# Reshaping a nanobody against 6-pyruvoyltetrahydropterin synthase

The target was 6-pyruvoyltetrahydropterin synthase from Stentor coeruleus.

Target sequence: MSQNSRIEGKSFIGHFNASHFFYGEGLREELHGHNYIMTFKLKTRTSNTLALGLISNLRILIDNLNNKVIVAGDSRSAIPVCMEESTKVLLPDGTFYEFPKKDCYLIAGPSSSAECISKHAFDQVKDVLNEDWIKATVIISEIYEQQDAIFRVKRWNDENRTS

Starting nanobody, numbered sequentially along the chain: QVQLVESGGGLVQPGGSLRLSCAASGFSLTGYRSGWFRQDPGKEREFVAALSWDGDTTAYADSVKGRFTISRDNAKNTLYLQMNNPKPEDTAVYYCARFELETGGGPNMLHNYWGQGTQVTVSS

All structures and binding outcomes were computed, and none was measured experimentally.

## 1. Leu101Tyr

Given Leu101Tyr in CDR3, the binder was predicted to bind far better than the starting design. Leucine had rested against target Gly73, Leu106 and Ala108. Tyrosine kept those contacts and also packed against target Asp74, forming a hydrogen bond with it. The larger ring probably covered this patch more fully. The swap was carried forward.

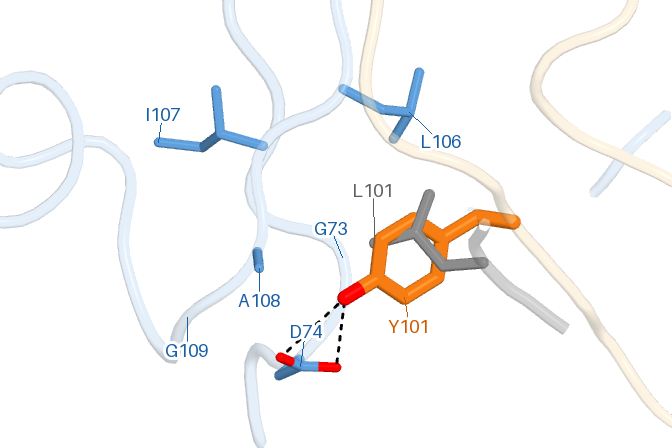
Leu101Tyr beside target Gly73, Asp74, Leu106 and Ala108, with the old side chain gray, the new one orange and target residues blue. Throughout, dashed lines are the polar contacts of just the one model drawn; the discussion ignores those that don't recur across predictions.

## 2. Asn108Ala

When Asn108Ala was applied in CDR3, predicted binding fell sharply. Asparagine had made no consistent contact, and alanine only grazed target Thr87, Lys101 and Cys104. Nearby, binder Met109 lost target Leu106, and binder Leu110 lost target Thr87, suggesting that the loop had settled differently in this sequence context. The swap was dropped.

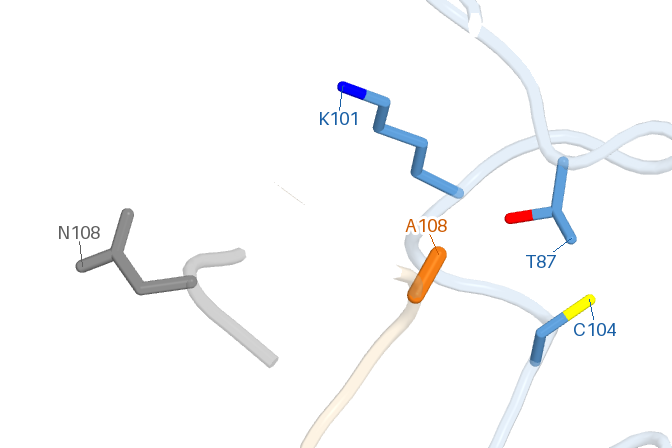
Asn108Ala with target Thr87, Lys101 and Cys104.

## 3. Trp53Arg and Thr57Trp

With Trp53Arg and Thr57Trp in CDR2, the target was predicted to be engaged better than by the best design so far. Binder Trp53 had lain against target Arg76, whereas arginine put a second positive charge near it. Binder Trp57 retained threonine's contact with target Pro92 and hydrogen bond to the Arg76 backbone, while spreading over target Ser77, Ala78, Ile79, Leu90 and Leu91.

The broad indole on this largely nonpolar surface plausibly outweighed any repulsion, though neither swap was tested alone. Both were kept.

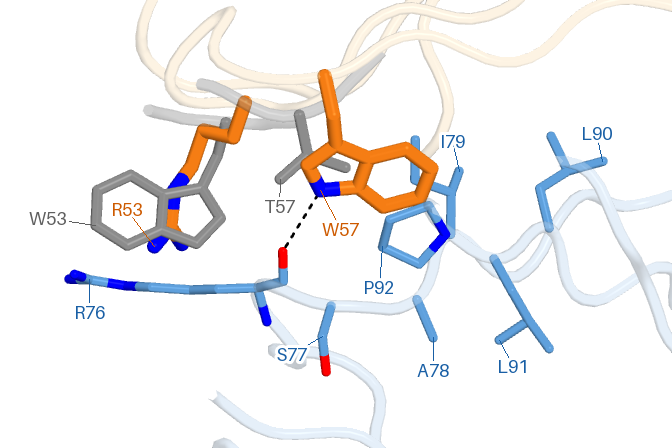
Trp53Arg and Thr57Trp with target Arg76 to Ile79 and Leu90 to Pro92.

## 4. Asn112Gly

The computed verdict on Asn112Gly in CDR3 was a large loss. Asparagine had hydrogen-bonded to the backbone of target Cys82, in a strand, and the variant could not be placed reliably on the target. Losing the amide and loosening the backbone may both have contributed. Asn112 stayed.

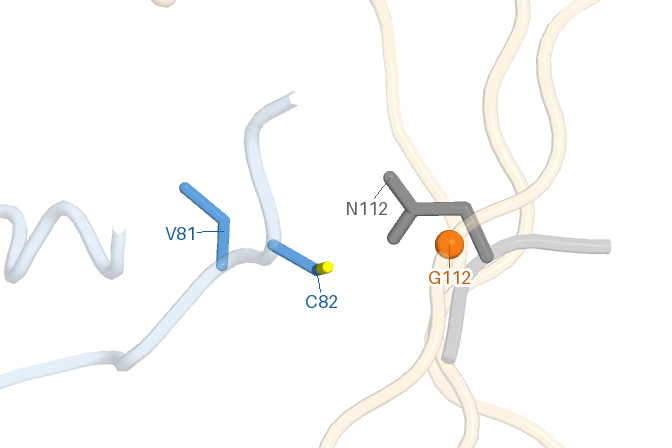
Asn112Gly with target Val81 and Cys82.

## 5. Asn108Pro

For the binder carrying Asn108Pro, modelled association was about on par with the best design so far. Asparagine had only brushed target Lys101, while proline sat against target Leu106, Ile107 and Ala108. However, the backbone of binder Gly104 lost its hydrogen bond to target Gln124, perhaps cancelling the benefit. The swap was not kept.

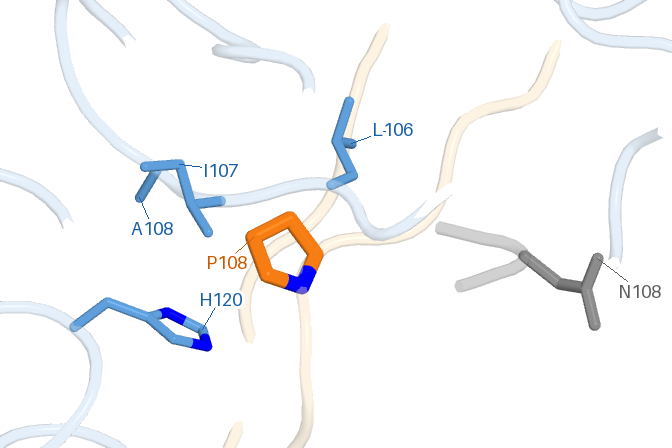
Asn108Pro with target Leu106, Ile107, Ala108 and His120.

## 6. Ala50Thr

Following Ala50Thr in CDR2, the binder was expected to bind much more weakly. Alanine had lightly touched target Ile79 and Leu90; threonine skimmed only Ile79, and the binder shifted. Binder Arg33 lost target Ile79 and its hydrogen bonds to the Gly73 and Ser75 backbones, bonding to the Pro80 backbone instead. A new salt bridge between binder Asp56 and target Arg76 did not compensate. The site probably had little room for a branched side chain, and alanine stayed.

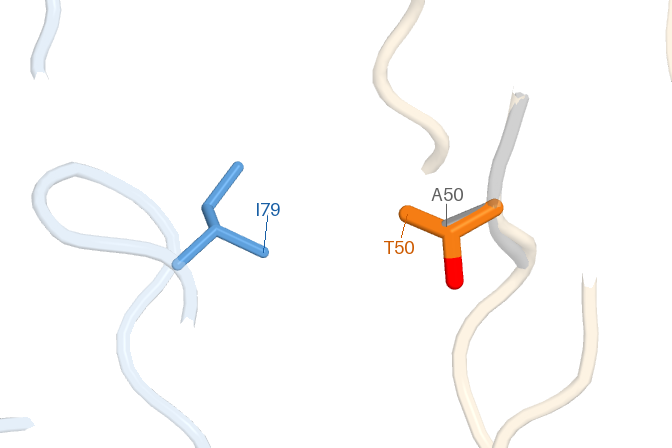
Ala50Thr with target Ile79.

## 7. Tyr101Phe

Given Tyr101Phe, the binder was predicted to bind better than the best design so far. Removing the hydroxyl ended the hydrogen bond to target Asp74, but the ring still met target Gly73, Asp74 and Ala108, and exchanged Leu106 for Ile107. Tyrosine's earlier advantage therefore probably came from its ring. An interface hydrogen bond does not always repay the cost of stripping water from its partners. Phe101 was carried forward.

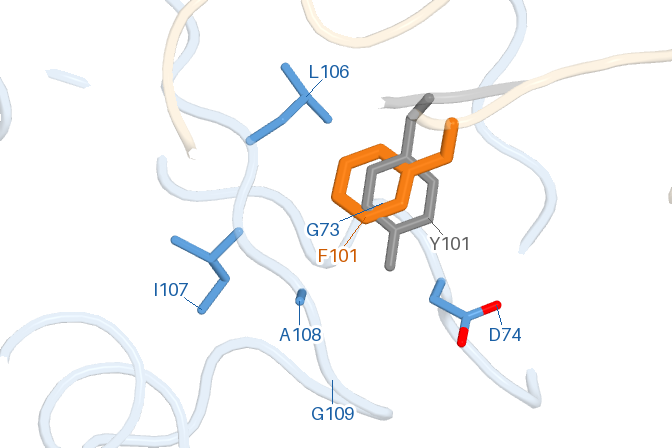
Tyr101Phe with target Gly73, Asp74 and Leu106 to Gly109.

## 8. Asn108Ala

When Asn108Ala was applied to this newer design, predicted binding stayed roughly flat. In place of asparagine's glancing contact with target Lys101, alanine leaned on target Leu106 and formed a backbone-to-backbone hydrogen bond with it. These additions brought no clear benefit, and the swap was not kept. The same swap had been very costly in variant 2, so its effect apparently depended on the rest of the binder.

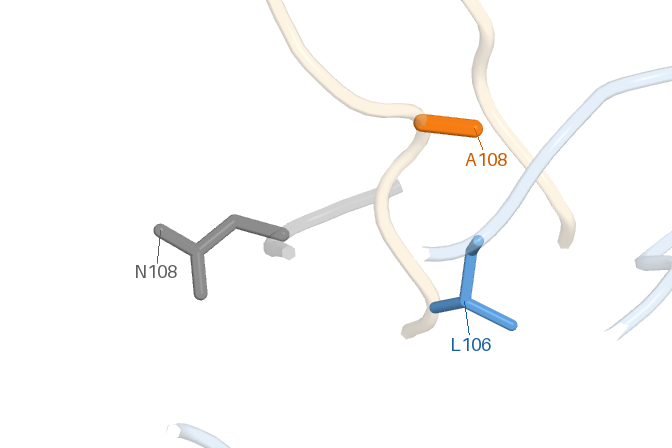
Asn108Ala with target Leu106.

## 9. Leu51Val, Phe99Met and Gly104Val

With Leu51Val in CDR2 and Phe99Met and Gly104Val in CDR3, predicted engagement was far worse than for the best design so far. No dependable bound arrangement emerged. Binder Phe99 had covered target Ile79 and Val81, whereas binder Leu51 had only grazed target Ile79, and binder Gly104 had skimmed target His120 and Gln124. Losing the ring was a plausible cause, but replacing glycine could also have strained the loop. All three swaps were dropped.

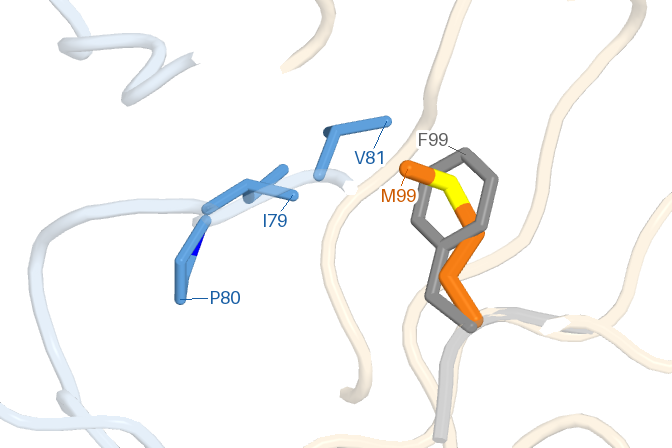
Phe99Met with target Ile79, Pro80 and Val81.

## 10. Ala59Val and Phe101Ile

The prediction for Ala59Val in CDR2 with Phe101Ile in CDR3 was a large loss. Valine touched target Leu90 as alanine had, although binder Trp57 lost its contact there. Isoleucine kept only target Gly73, giving up Asp74, Ile107 and Ala108. Its shorter, branched shape seemed unable to span the patch, but valine may have shared the blame. Neither was kept.

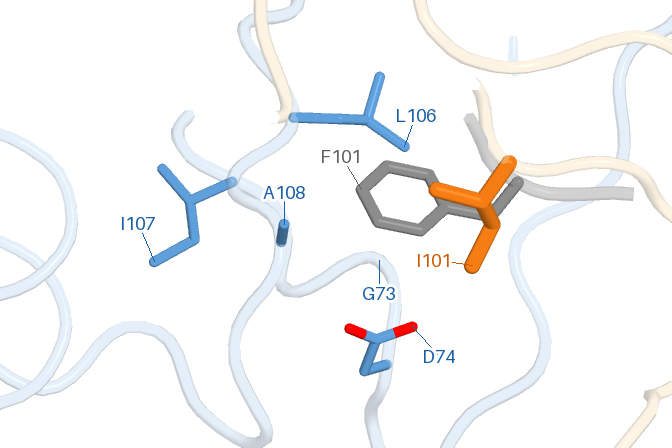
Phe101Ile with target Gly73, Asp74 and Leu106 to Ala108.

## 11. Phe99Ala, Phe101Arg and Leu110Arg

For the binder carrying Phe99Ala, Phe101Arg and Leu110Arg in CDR3, modelled association was strongly disfavored relative to the best design so far. Binder Leu110 had nestled against target Pro80, Cys82 and Leu106, and the two phenylalanines had covered neighboring, mostly nonpolar patches. The variant had no trustworthy placement. Removing one ring and bringing two charges onto that surface probably dismantled the hydrophobic center of the interface. The swaps were discarded.

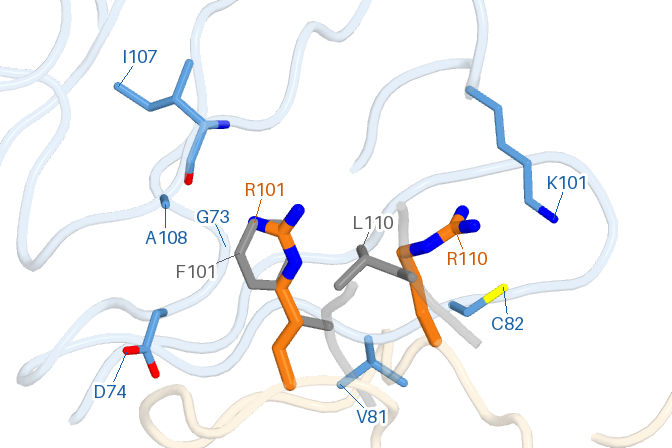
Phe101Arg and Leu110Arg with target Gly73, Asp74, Val81, Cys82, Lys101, Ile107 and Ala108.

## 12. Ser52Leu

Following Ser52Leu in CDR2, the binder was expected to bind much more weakly. Serine had made only slight contact with target Ile79, and with leucine the binder's position became uncertain. The contacts did not reveal why, though leucine may have been too bulky for the space. Serine stayed.

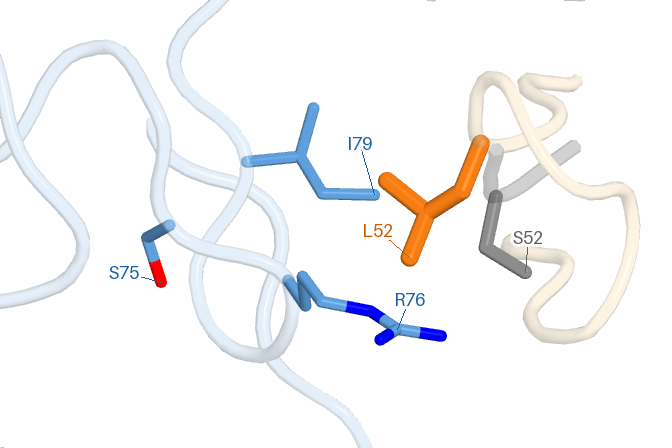
Ser52Leu with target Ser75, Arg76 and Ile79.

## 13. Phe99Leu, Phe101Leu and Met109Tyr

Given Phe99Leu, Phe101Leu and Met109Tyr in CDR3, the binder was predicted to bind far worse. Binder Leu99 scarcely reached target Ile79 and Val81, and binder Tyr109 only brushed target Leu106, where methionine had packed. Binder Leu101 gained target Leu106 but lost Asp74. A new salt bridge from binder Arg33 to target Asp74 did not rescue the variant. Hydrophobic character without the right shape seemed insufficient, and none of the swaps was kept.

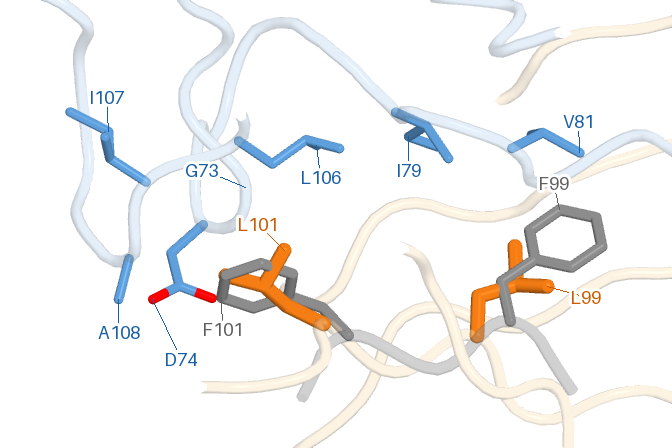
Phe99Leu and Phe101Leu with target Gly73, Asp74, Ile79, Val81 and Leu106 to Ala108.

## 14. Ala59Val, Gly104Ser and Leu110Ala

When Ala59Val in CDR2 was applied with Gly104Ser and Leu110Ala in CDR3, predicted binding went down. Valine again met target Leu90, while serine lost glycine's faint contacts with target His120 and Gln124. Binder Ala110 retained target Cys82 but no longer reached Pro80 or Leu106. That lost packing was a likely contributor, although no variant isolated it. All three were dropped.

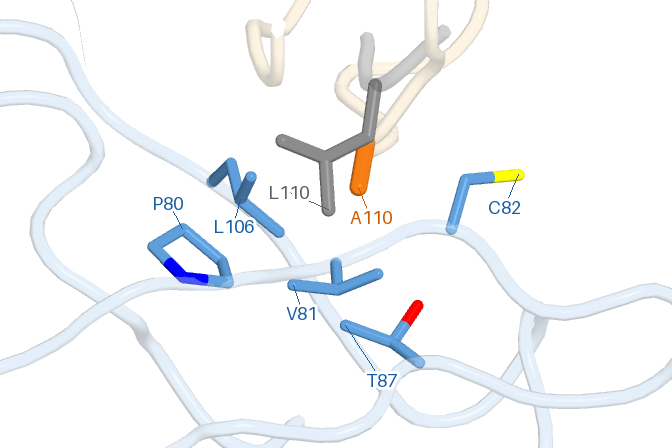
Leu110Ala with target Pro80 to Cys82, Thr87 and Leu106.

## 15. Ser52Arg, Trp57Arg and Ala59Gly

With Ser52Arg, Trp57Arg and Ala59Gly in CDR2, the target was predicted to be engaged far less well than by the best design so far. No credible complex emerged. The swaps removed the indole lying across target Ile79 and Leu90 and the methyl group touching Leu90, and put a long side chain in serine's place. Added positive charge near target Arg76 may have compounded the damage. None was carried forward.

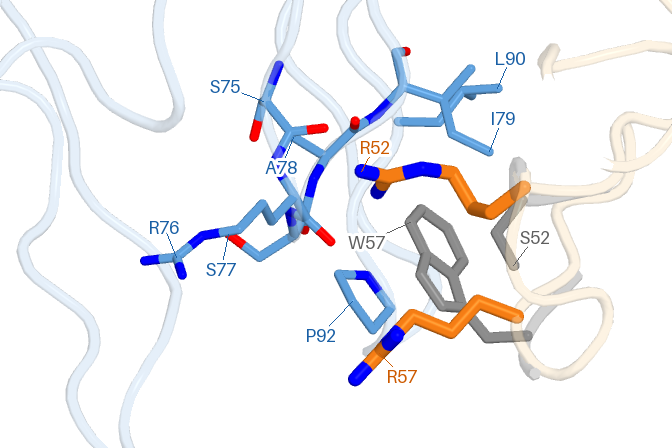
Ser52Arg and Trp57Arg with target Ser75 to Ile79, Leu90 and Pro92.

## 16. Leu51Ile, Glu102Val and Asn108Tyr

The computed verdict on Leu51Ile in CDR2 with Glu102Val and Asn108Tyr in CDR3 was a gain. Isoleucine grazed target Ile79 as leucine had, and binder position 102 made no lasting contact before or after. Where asparagine had brushed target Lys101, tyrosine lay against target Leu106, Ile107, Ala108 and the helix residue His120, and hydrogen-bonded to Gln124. That reach made it the likeliest contributor, although the other swaps could have acted indirectly. All three were kept.

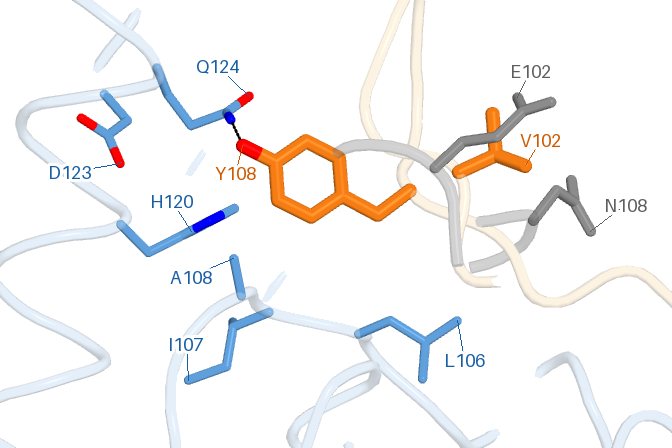
Asn108Tyr and Glu102Val with target Leu106 to Ala108, His120, Asp123 and Gln124.

## What the predictions favored

Variant 16 was the best overall and was predicted to bind far better than the start. It carried Leu51Ile, Trp53Arg, Thr57Trp, Leu101Phe, Glu102Val and Asn108Tyr.

Final sequence: QVQLVESGGGLVQPGGSLRLSCAASGFSLTGYRSGWFRQDPGKEREFVAAISRDGDWTAYADSVKGRFTISRDNAKNTLYLQMNNPKPEDTAVYYCARFEFVTGGGPYMLHNYWGQGTQVTVSS

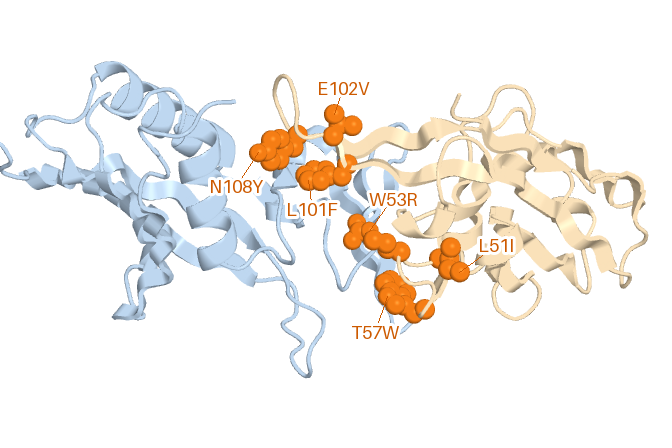
The final complex, with the target pale blue, the binder pale orange and side chains that differ from the start as orange spheres.

The predictions favored broad aromatic side chains on the target's largely nonpolar surface. The clearest case was binder position 101, where phenylalanine spanned target Gly73, Asp74 and Leu106 to Ala108. Combined swaps also supported binder Trp57 over target Ile79 and Leu90 to Pro92, binder Phe99 on target Ile79 and Val81, and binder Tyr108 reaching target His120 and Gln124. Binder Leu110 added aliphatic bulk against target Pro80, Cys82 and Leu106, and the unchanged framework residues Phe37 and Phe47 both met target Met83.

Around this packing, the favored design kept hydrogen bonds from binder Arg33 and Asn112 to the target backbone, and small residues at binder positions 50 and 52. The predictions argued against enlarging those two or putting glycine at 112. Less directly, they argued against shrinking 99, 101 or 110 and against placing arginine on the nonpolar patches.